Nanobody variants against a Fundidesulfovibrio TNase-like domain-containing protein

Target sequence: MKTRLAAVFLLSVVAAQAWAFSGRVSNVHDGDTITVDGTRVRLYGIDAPELAQPGGHASRDFLASLVEGRSVEVKVVDTDAYGRKVGLVRAPGADDVNAAMVKAGHAWVYRKYCQNCYAMLLAEKLARYRSLGLWDEPGKPVPPWVWRKRHGRTR

Starting nanobody, numbered sequentially along the chain: QVQLQESGGGLVQAGGSLRLSCAASGTISSIEAVGWYRQAPGKERELVAGIIGESYTFYADSVKSRFTISRDNAKNTVYLQMNSLKPEDTAVYYCAAALGALSPTAYWGQGTQVTVSS

All structures and outcomes here were computed with a prediction model rather than measured, and real binding may differ.

1. F58Y/S103H changed the binder's Phe58, which lay against target Leu122 and Lys125, and its Ser103, whose backbone hydrogen-bonded to target Lys103. The variant scored far below the starting design, which remained the baseline. It could not be placed reliably on the target, so contacts did not explain the drop or implicate either substitution.

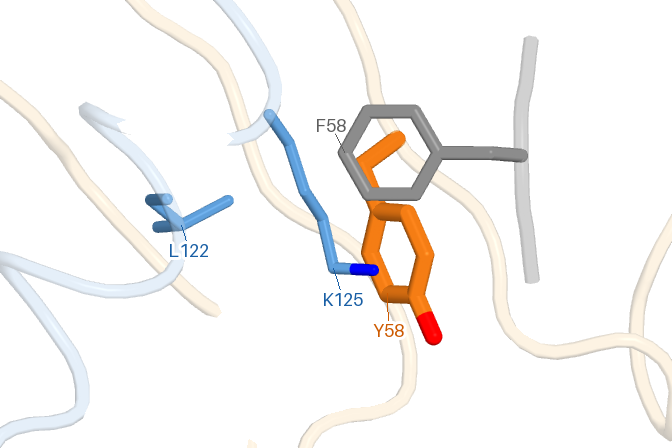
F58Y beside target Leu122 and Lys125, with the old side chain in gray, the new one in orange and target residues in blue. Dashes in these pictures mark polar contacts in a single prediction; the text follows the consensus of the predictions, so the two can differ.

2. F58W alone replaced the same CDR2 phenylalanine over target Leu122 and Lys125. Predicted affinity was much lower, and the baseline stood. No dependable binding mode emerged. Tyrosine and tryptophan are both larger than phenylalanine, so this site may have had little spare room.

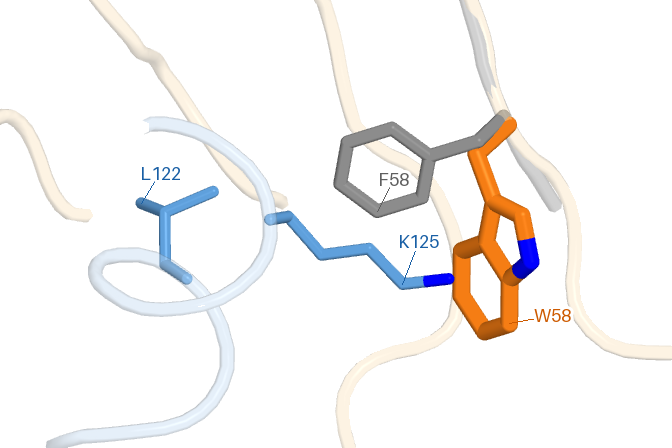
F58W laid onto the earlier design's pose, with target Leu122 and Lys125.

3. A96M/A101N enlarged two CDR3 alanines: Ala96, which grazed target Leu122, and Ala101, which grazed target Lys103. The predicted effect was strongly negative, and neither was kept. Met96 reached target Ala119 and Leu122, and the Asn101 backbone hydrogen-bonded to target Lys103. However, the binder shifted, losing its Tyr37 hydrogen bond and Ala98 packing at target Leu122 and its Trp108 contact with target Ala119. The added bulk may have displaced established contacts.

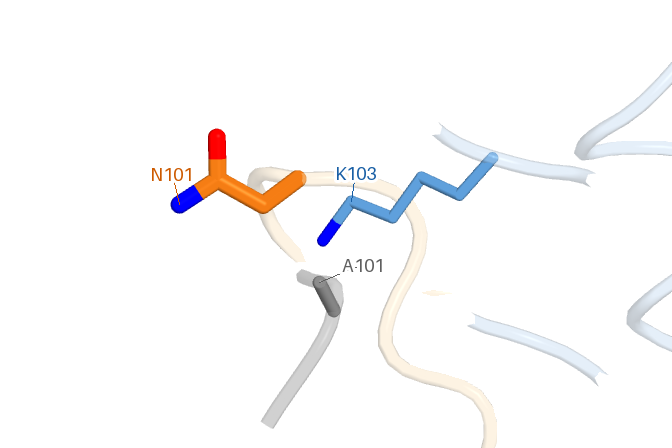
A101N near target Lys103, with the old binder laid onto the new pose.

4. A101G removed the methyl group from the CDR3 residue that brushed target Lys103. This variant scored above the baseline and replaced it. Gly101 still made only marginal contact with that lysine, while framework Glu44 gained a salt bridge to target Arg111. Glycine allows more backbone conformations, which may have let the loop and the rest of the binder settle better.

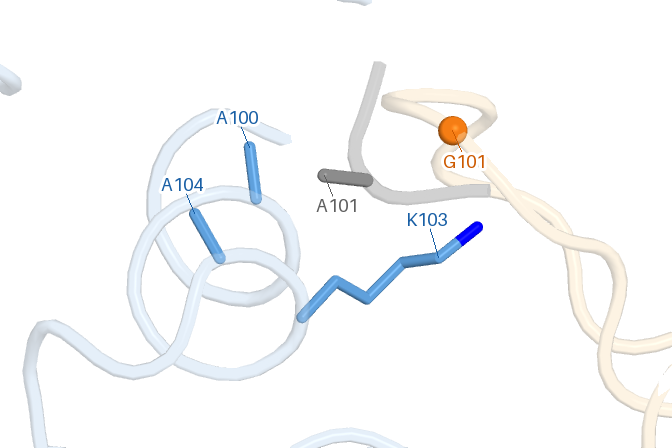
A101G with target Ala100, Lys103 and Ala104.

5. A33W/P104R altered CDR1 Ala33, which touched target Leu122, and CDR3 Pro104, which rested on target Asp96. Predicted affinity was far lower, and both were discarded. The model found no trustworthy arrangement for the complex. Tryptophan may have been too large against the target helix, or losing proline may have loosened CDR3.

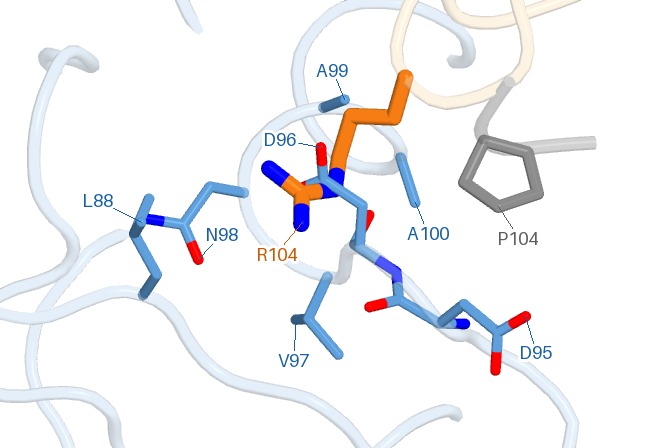
P104R laid onto the earlier design's pose, near target Leu88 and the stretch from Asp95 to Ala100.

6. A33I/A106L substituted the binder's Ala33, on target Leu122, and its Ala106, which had no consistent partner. The predicted effect was positive, and the pair entered the baseline. Ile33 spanned target Leu122 and Leu126, and Leu106 met target Tyr118 and Ala119. Binder Glu32 gained a salt bridge to target Lys103, although binder Glu44 lost its bridge and binder Tyr37 lost its hydrogen bond to the target Leu122 backbone. Larger aliphatic side chains probably covered the nonpolar helix face better, but their separate contributions were unresolved.

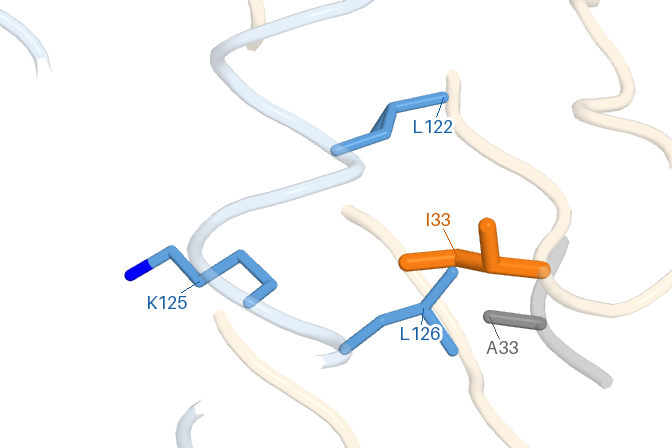
A33I with target Leu122, Lys125 and Leu126.

7. I33V shortened the CDR1 side chain that spanned target Leu122 and Leu126. Predicted affinity was essentially unchanged, and the baseline kept Ile33. Val33 touched only target Leu122, which binder Phe58 now also contacted. That gain may have offset the shorter reach, and either branched side chain seemed acceptable.

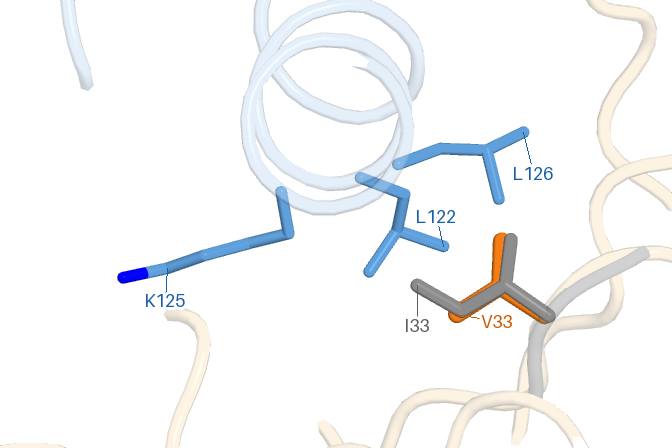
I33V with target Leu122, Lys125 and Leu126.

8. E32L/I33H/Y56N changed three binder residues. Glu32 had formed salt bridges with target Lys103 and Arg130 and leaned on Leu126, Ile33 had covered target Leu122 and Leu126, and Tyr56 had lain against target Tyr129. The variant scored far below the baseline and was dropped. In a shifted pose, Leu32 had no stable partner, His33 touched only target Leu126, and Asn56 scarcely reached target Tyr129. Lost charge pairing and poorer nonpolar coverage were both plausible causes.

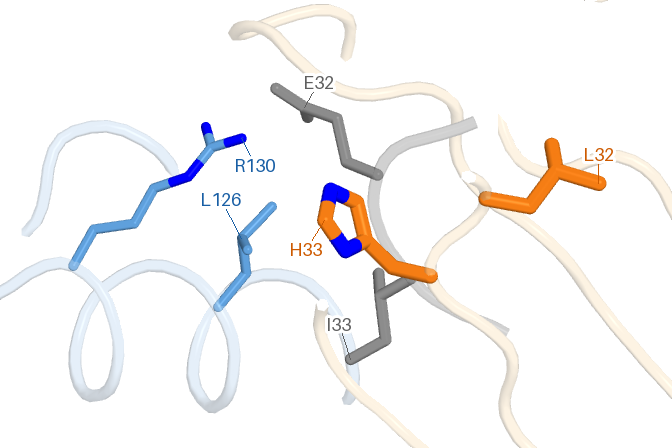
I33H and E32L near target Leu126 and Arg130, with the old binder laid onto the new pose.

9. I28T/E32D modified CDR1 at Ile28, which had no persistent target contact, and Glu32, the partner of target Lys103, Arg130 and Leu126. Predicted affinity came out much lower, leaving the baseline in place. Asp32 kept those interactions and Thr28 stayed off the target, but binder Ser103 lost its packing and hydrogen bond at target Asp96. The local contacts did not explain the drop. The shorter acid may have pulled the binder out of position, or Ile28 may have supported the loop's shape.

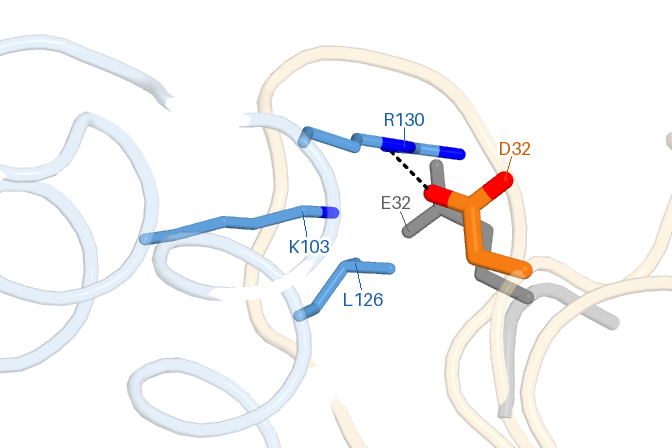
E32D with target Lys103, Leu126 and Arg130.

10. Y56H/T105S exchanged binder Tyr56, on target Tyr129, and binder Thr105, which made no regular contact. The predicted effect was neutral, and neither was carried forward. His56 still lay against target Tyr129, and Ser105 remained unengaged. A smaller ring apparently could serve at this position.

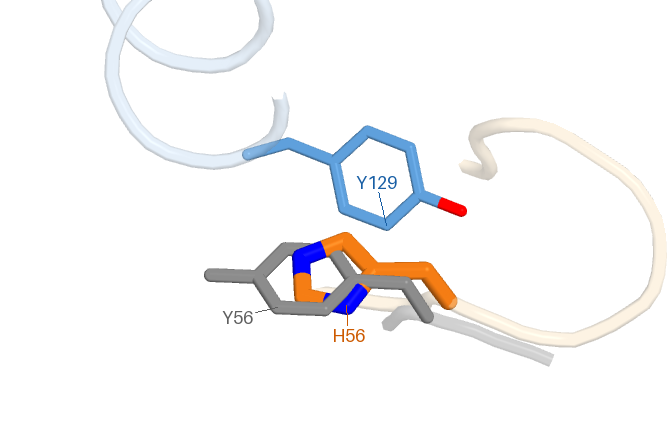
Y56H beside target Tyr129.

11. I52L/G101I replaced CDR2 Ile52, set among target Lys125, Leu126 and Tyr129, and CDR3 Gly101, whose backbone by now hydrogen-bonded to target Lys103. The variant scored far below the baseline and was set aside. Its placement on the target was uncertain. A bulky residue at binder position 101 was a reasonable suspect given variants 3 and 4, although the different branching of Leu52 could also have mattered.

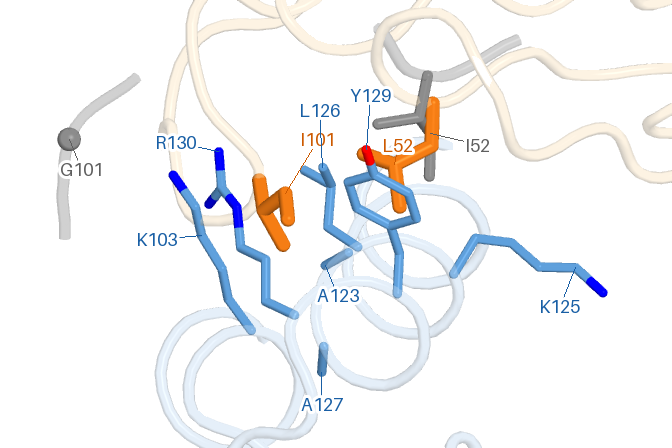
I52L and G101I laid onto the earlier design's pose, with target residues including Lys103, Lys125, Leu126 and Tyr129.

12. I33V/A98L/L99V changed binder Ile33, on target Leu122 and Leu126, binder Ala98, on target Leu122, and binder Leu99, which skimmed target Lys103. Predicted affinity was higher, and all three joined the baseline. Leu98 covered target Ala119, Leu122 and Ala123, Val33 held both target leucines, and Val99 had no lasting contact. Binder Phe58 also picked up target Leu122, and binder Ser103 reached target Ala94. With I33V neutral alone, leucine filling the space over the small target alanines was a likely explanation, though A98L was never separated from L99V.

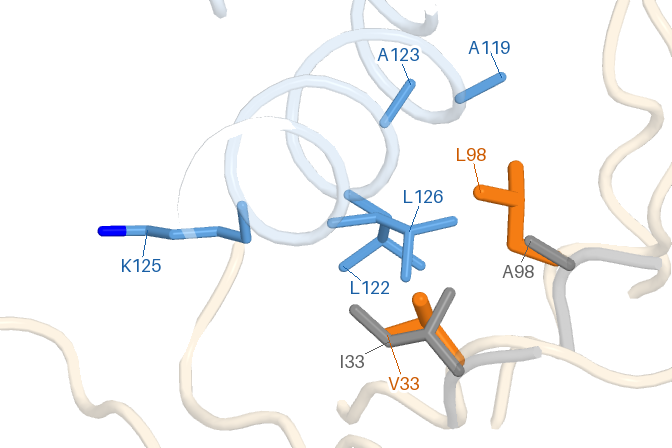
I33V and A98L with target Ala119, Leu122, Ala123, Lys125 and Leu126.

13. V33A/P104G/L106I altered the binder's Val33 (on target Leu122 and Leu126), Pro104 (on target Ala99 and Lys103) and Leu106 (on target Tyr118 and Ala119). The predicted effect was negative, so the baseline held. Ala33 lost target Leu126, Gly104 made only glancing contacts, and Ile106 moved to target Leu122. Framework contacts also rearranged. Reduced packing and a more flexible CDR3 may both have contributed.

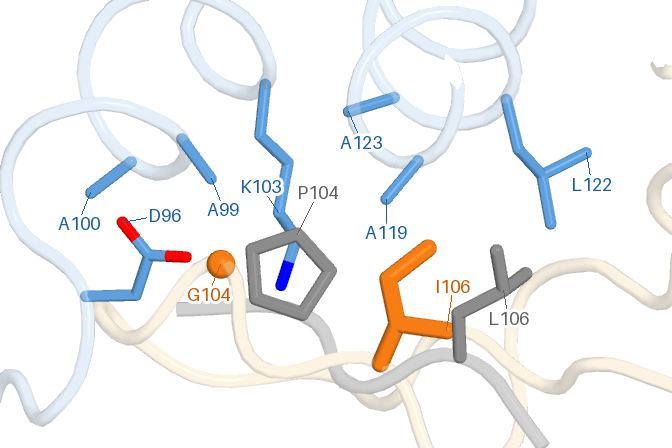
P104G and L106I with target residues including Asp96, Ala99, Lys103, Ala119 and Leu122.

14. Y56S/G100Y/S103T involved binder Tyr56, on target Tyr129, binder Gly100, lightly touching target Lys103, and binder Ser103, which sat against target Ala94 and Asp96 and hydrogen-bonded to the backbone of Asp95 and Asp96. Predicted affinity was far lower, and none was retained. Ser56 still met target Tyr129, and Tyr100 reached target Lys103, Ala123 and Leu126. Thr103, however, lacked the hydrogen bonds, binder Glu32 lost its bridge to target Lys103, and binder Leu102 left target Leu66. The new packing apparently could not repay those losses.

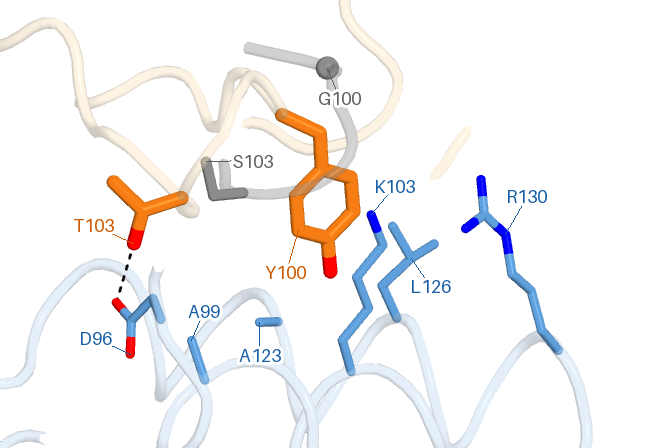
S103T and G100Y near target Asp96, Lys103, Ala123 and Leu126, with the old binder laid onto the new pose.

15. G100A added a methyl group to the CDR3 glycine at the fringe of target Lys103. The variant scored about level with the baseline, which kept glycine. Ala100 likewise only brushed the lysine, while binder Ser103 added packing against target Asp95. There seemed to be room for a small side chain, but little to gain from it.

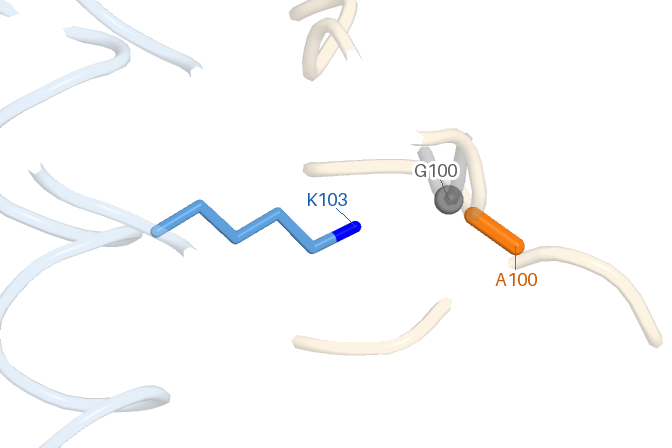
G100A beside target Lys103.

16. V33R placed arginine at the CDR1 position covering target Leu122 and Leu126. The predicted effect was large and negative, and Val33 stayed. No reliable complex was obtained. A long, charged side chain was probably hard to accommodate against leucines that had accepted compact aliphatic partners.

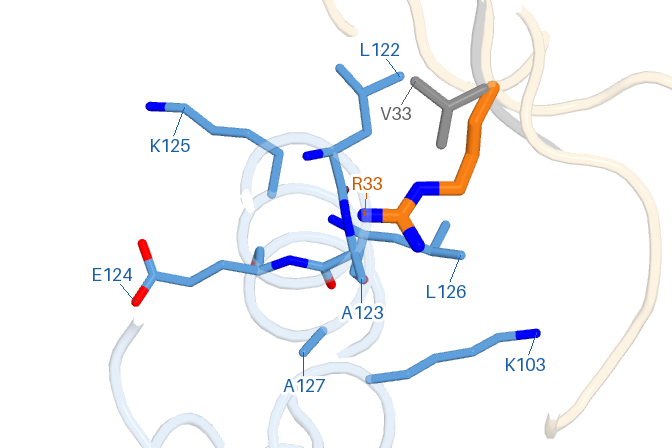
V33R laid onto the earlier design's pose, with target Lys103 and the stretch from Leu122 to Ala127.

17. Y56D/F58W/L98W replaced the binder's Tyr56 (on target Tyr129), Phe58 (on target Leu122 and Lys125) and Leu98 (on target Ala119, Leu122 and Ala123). This variant scored far below the baseline and was not adopted. The model did not settle on a binding mode. F58W alone had done the same in variant 2 and may have been sufficient here, so the other substitutions could not be judged.

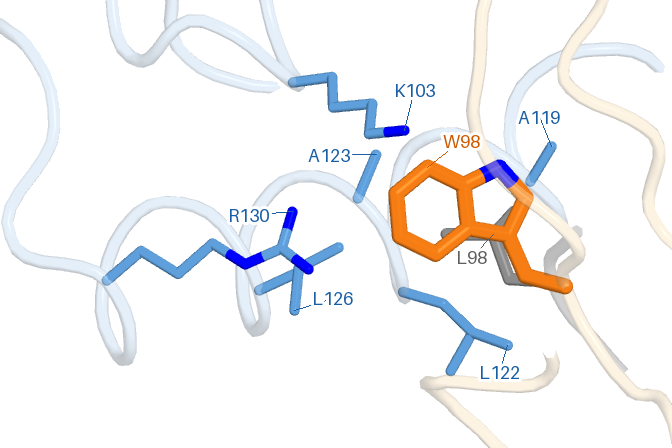
L98W laid onto the earlier design's pose, with target residues including Ala119, Leu122, Ala123 and Leu126.

The best design was variant 12, which carried A33V/A98L/L99V/A101G/A106L relative to the start and had much higher predicted affinity.

Final sequence: QVQLQESGGGLVQAGGSLRLSCAASGTISSIEVVGWYRQAPGKERELVAGIIGESYTFYADSVKSRFTISRDNAKNTVYLQMNSLKPEDTAVYYCAALVGGLSPTLYWGQGTQVTVSS

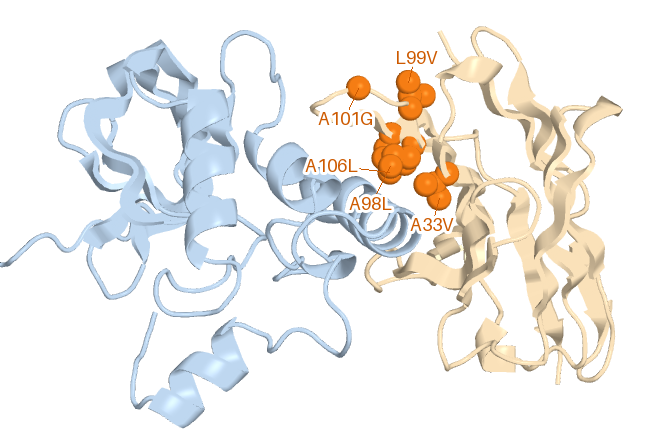
The final complex, with the target in pale blue, the binder in pale orange and side chains that differ from the start as orange spheres.

Overall, the predictions favored close nonpolar coverage of the target helix from Tyr118 to Arg130, centered on Leu122 and Leu126. The better binders used medium aliphatic side chains for this: valine or isoleucine at 33 and leucine at 98 and 106. Binder Ile52, Phe58 and a ring at 56, tyrosine or histidine, extended the surface to target Lys125 and Tyr129. Framework Tyr37, Arg45, Leu47 and Trp108 covered the end around target Tyr118 and Leu121.

Beside that patch, the predictions favored keeping binder Glu32 between target Lys103 and Arg130, and binder Ser103 against the backbone of target Asp95 and Asp96. The preferred CDR3 had glycine or alanine at 100, glycine at 101 and proline at 104. The clearest things to avoid in the binder were arginine at 33 and tryptophan at 58, each tested alone. Aromatic residues at 33, bulky residues at 96, 100 or 101, and replacements of Glu32, Ser103 or Pro104 also appeared unfavorable, but were tested only alongside other substitutions.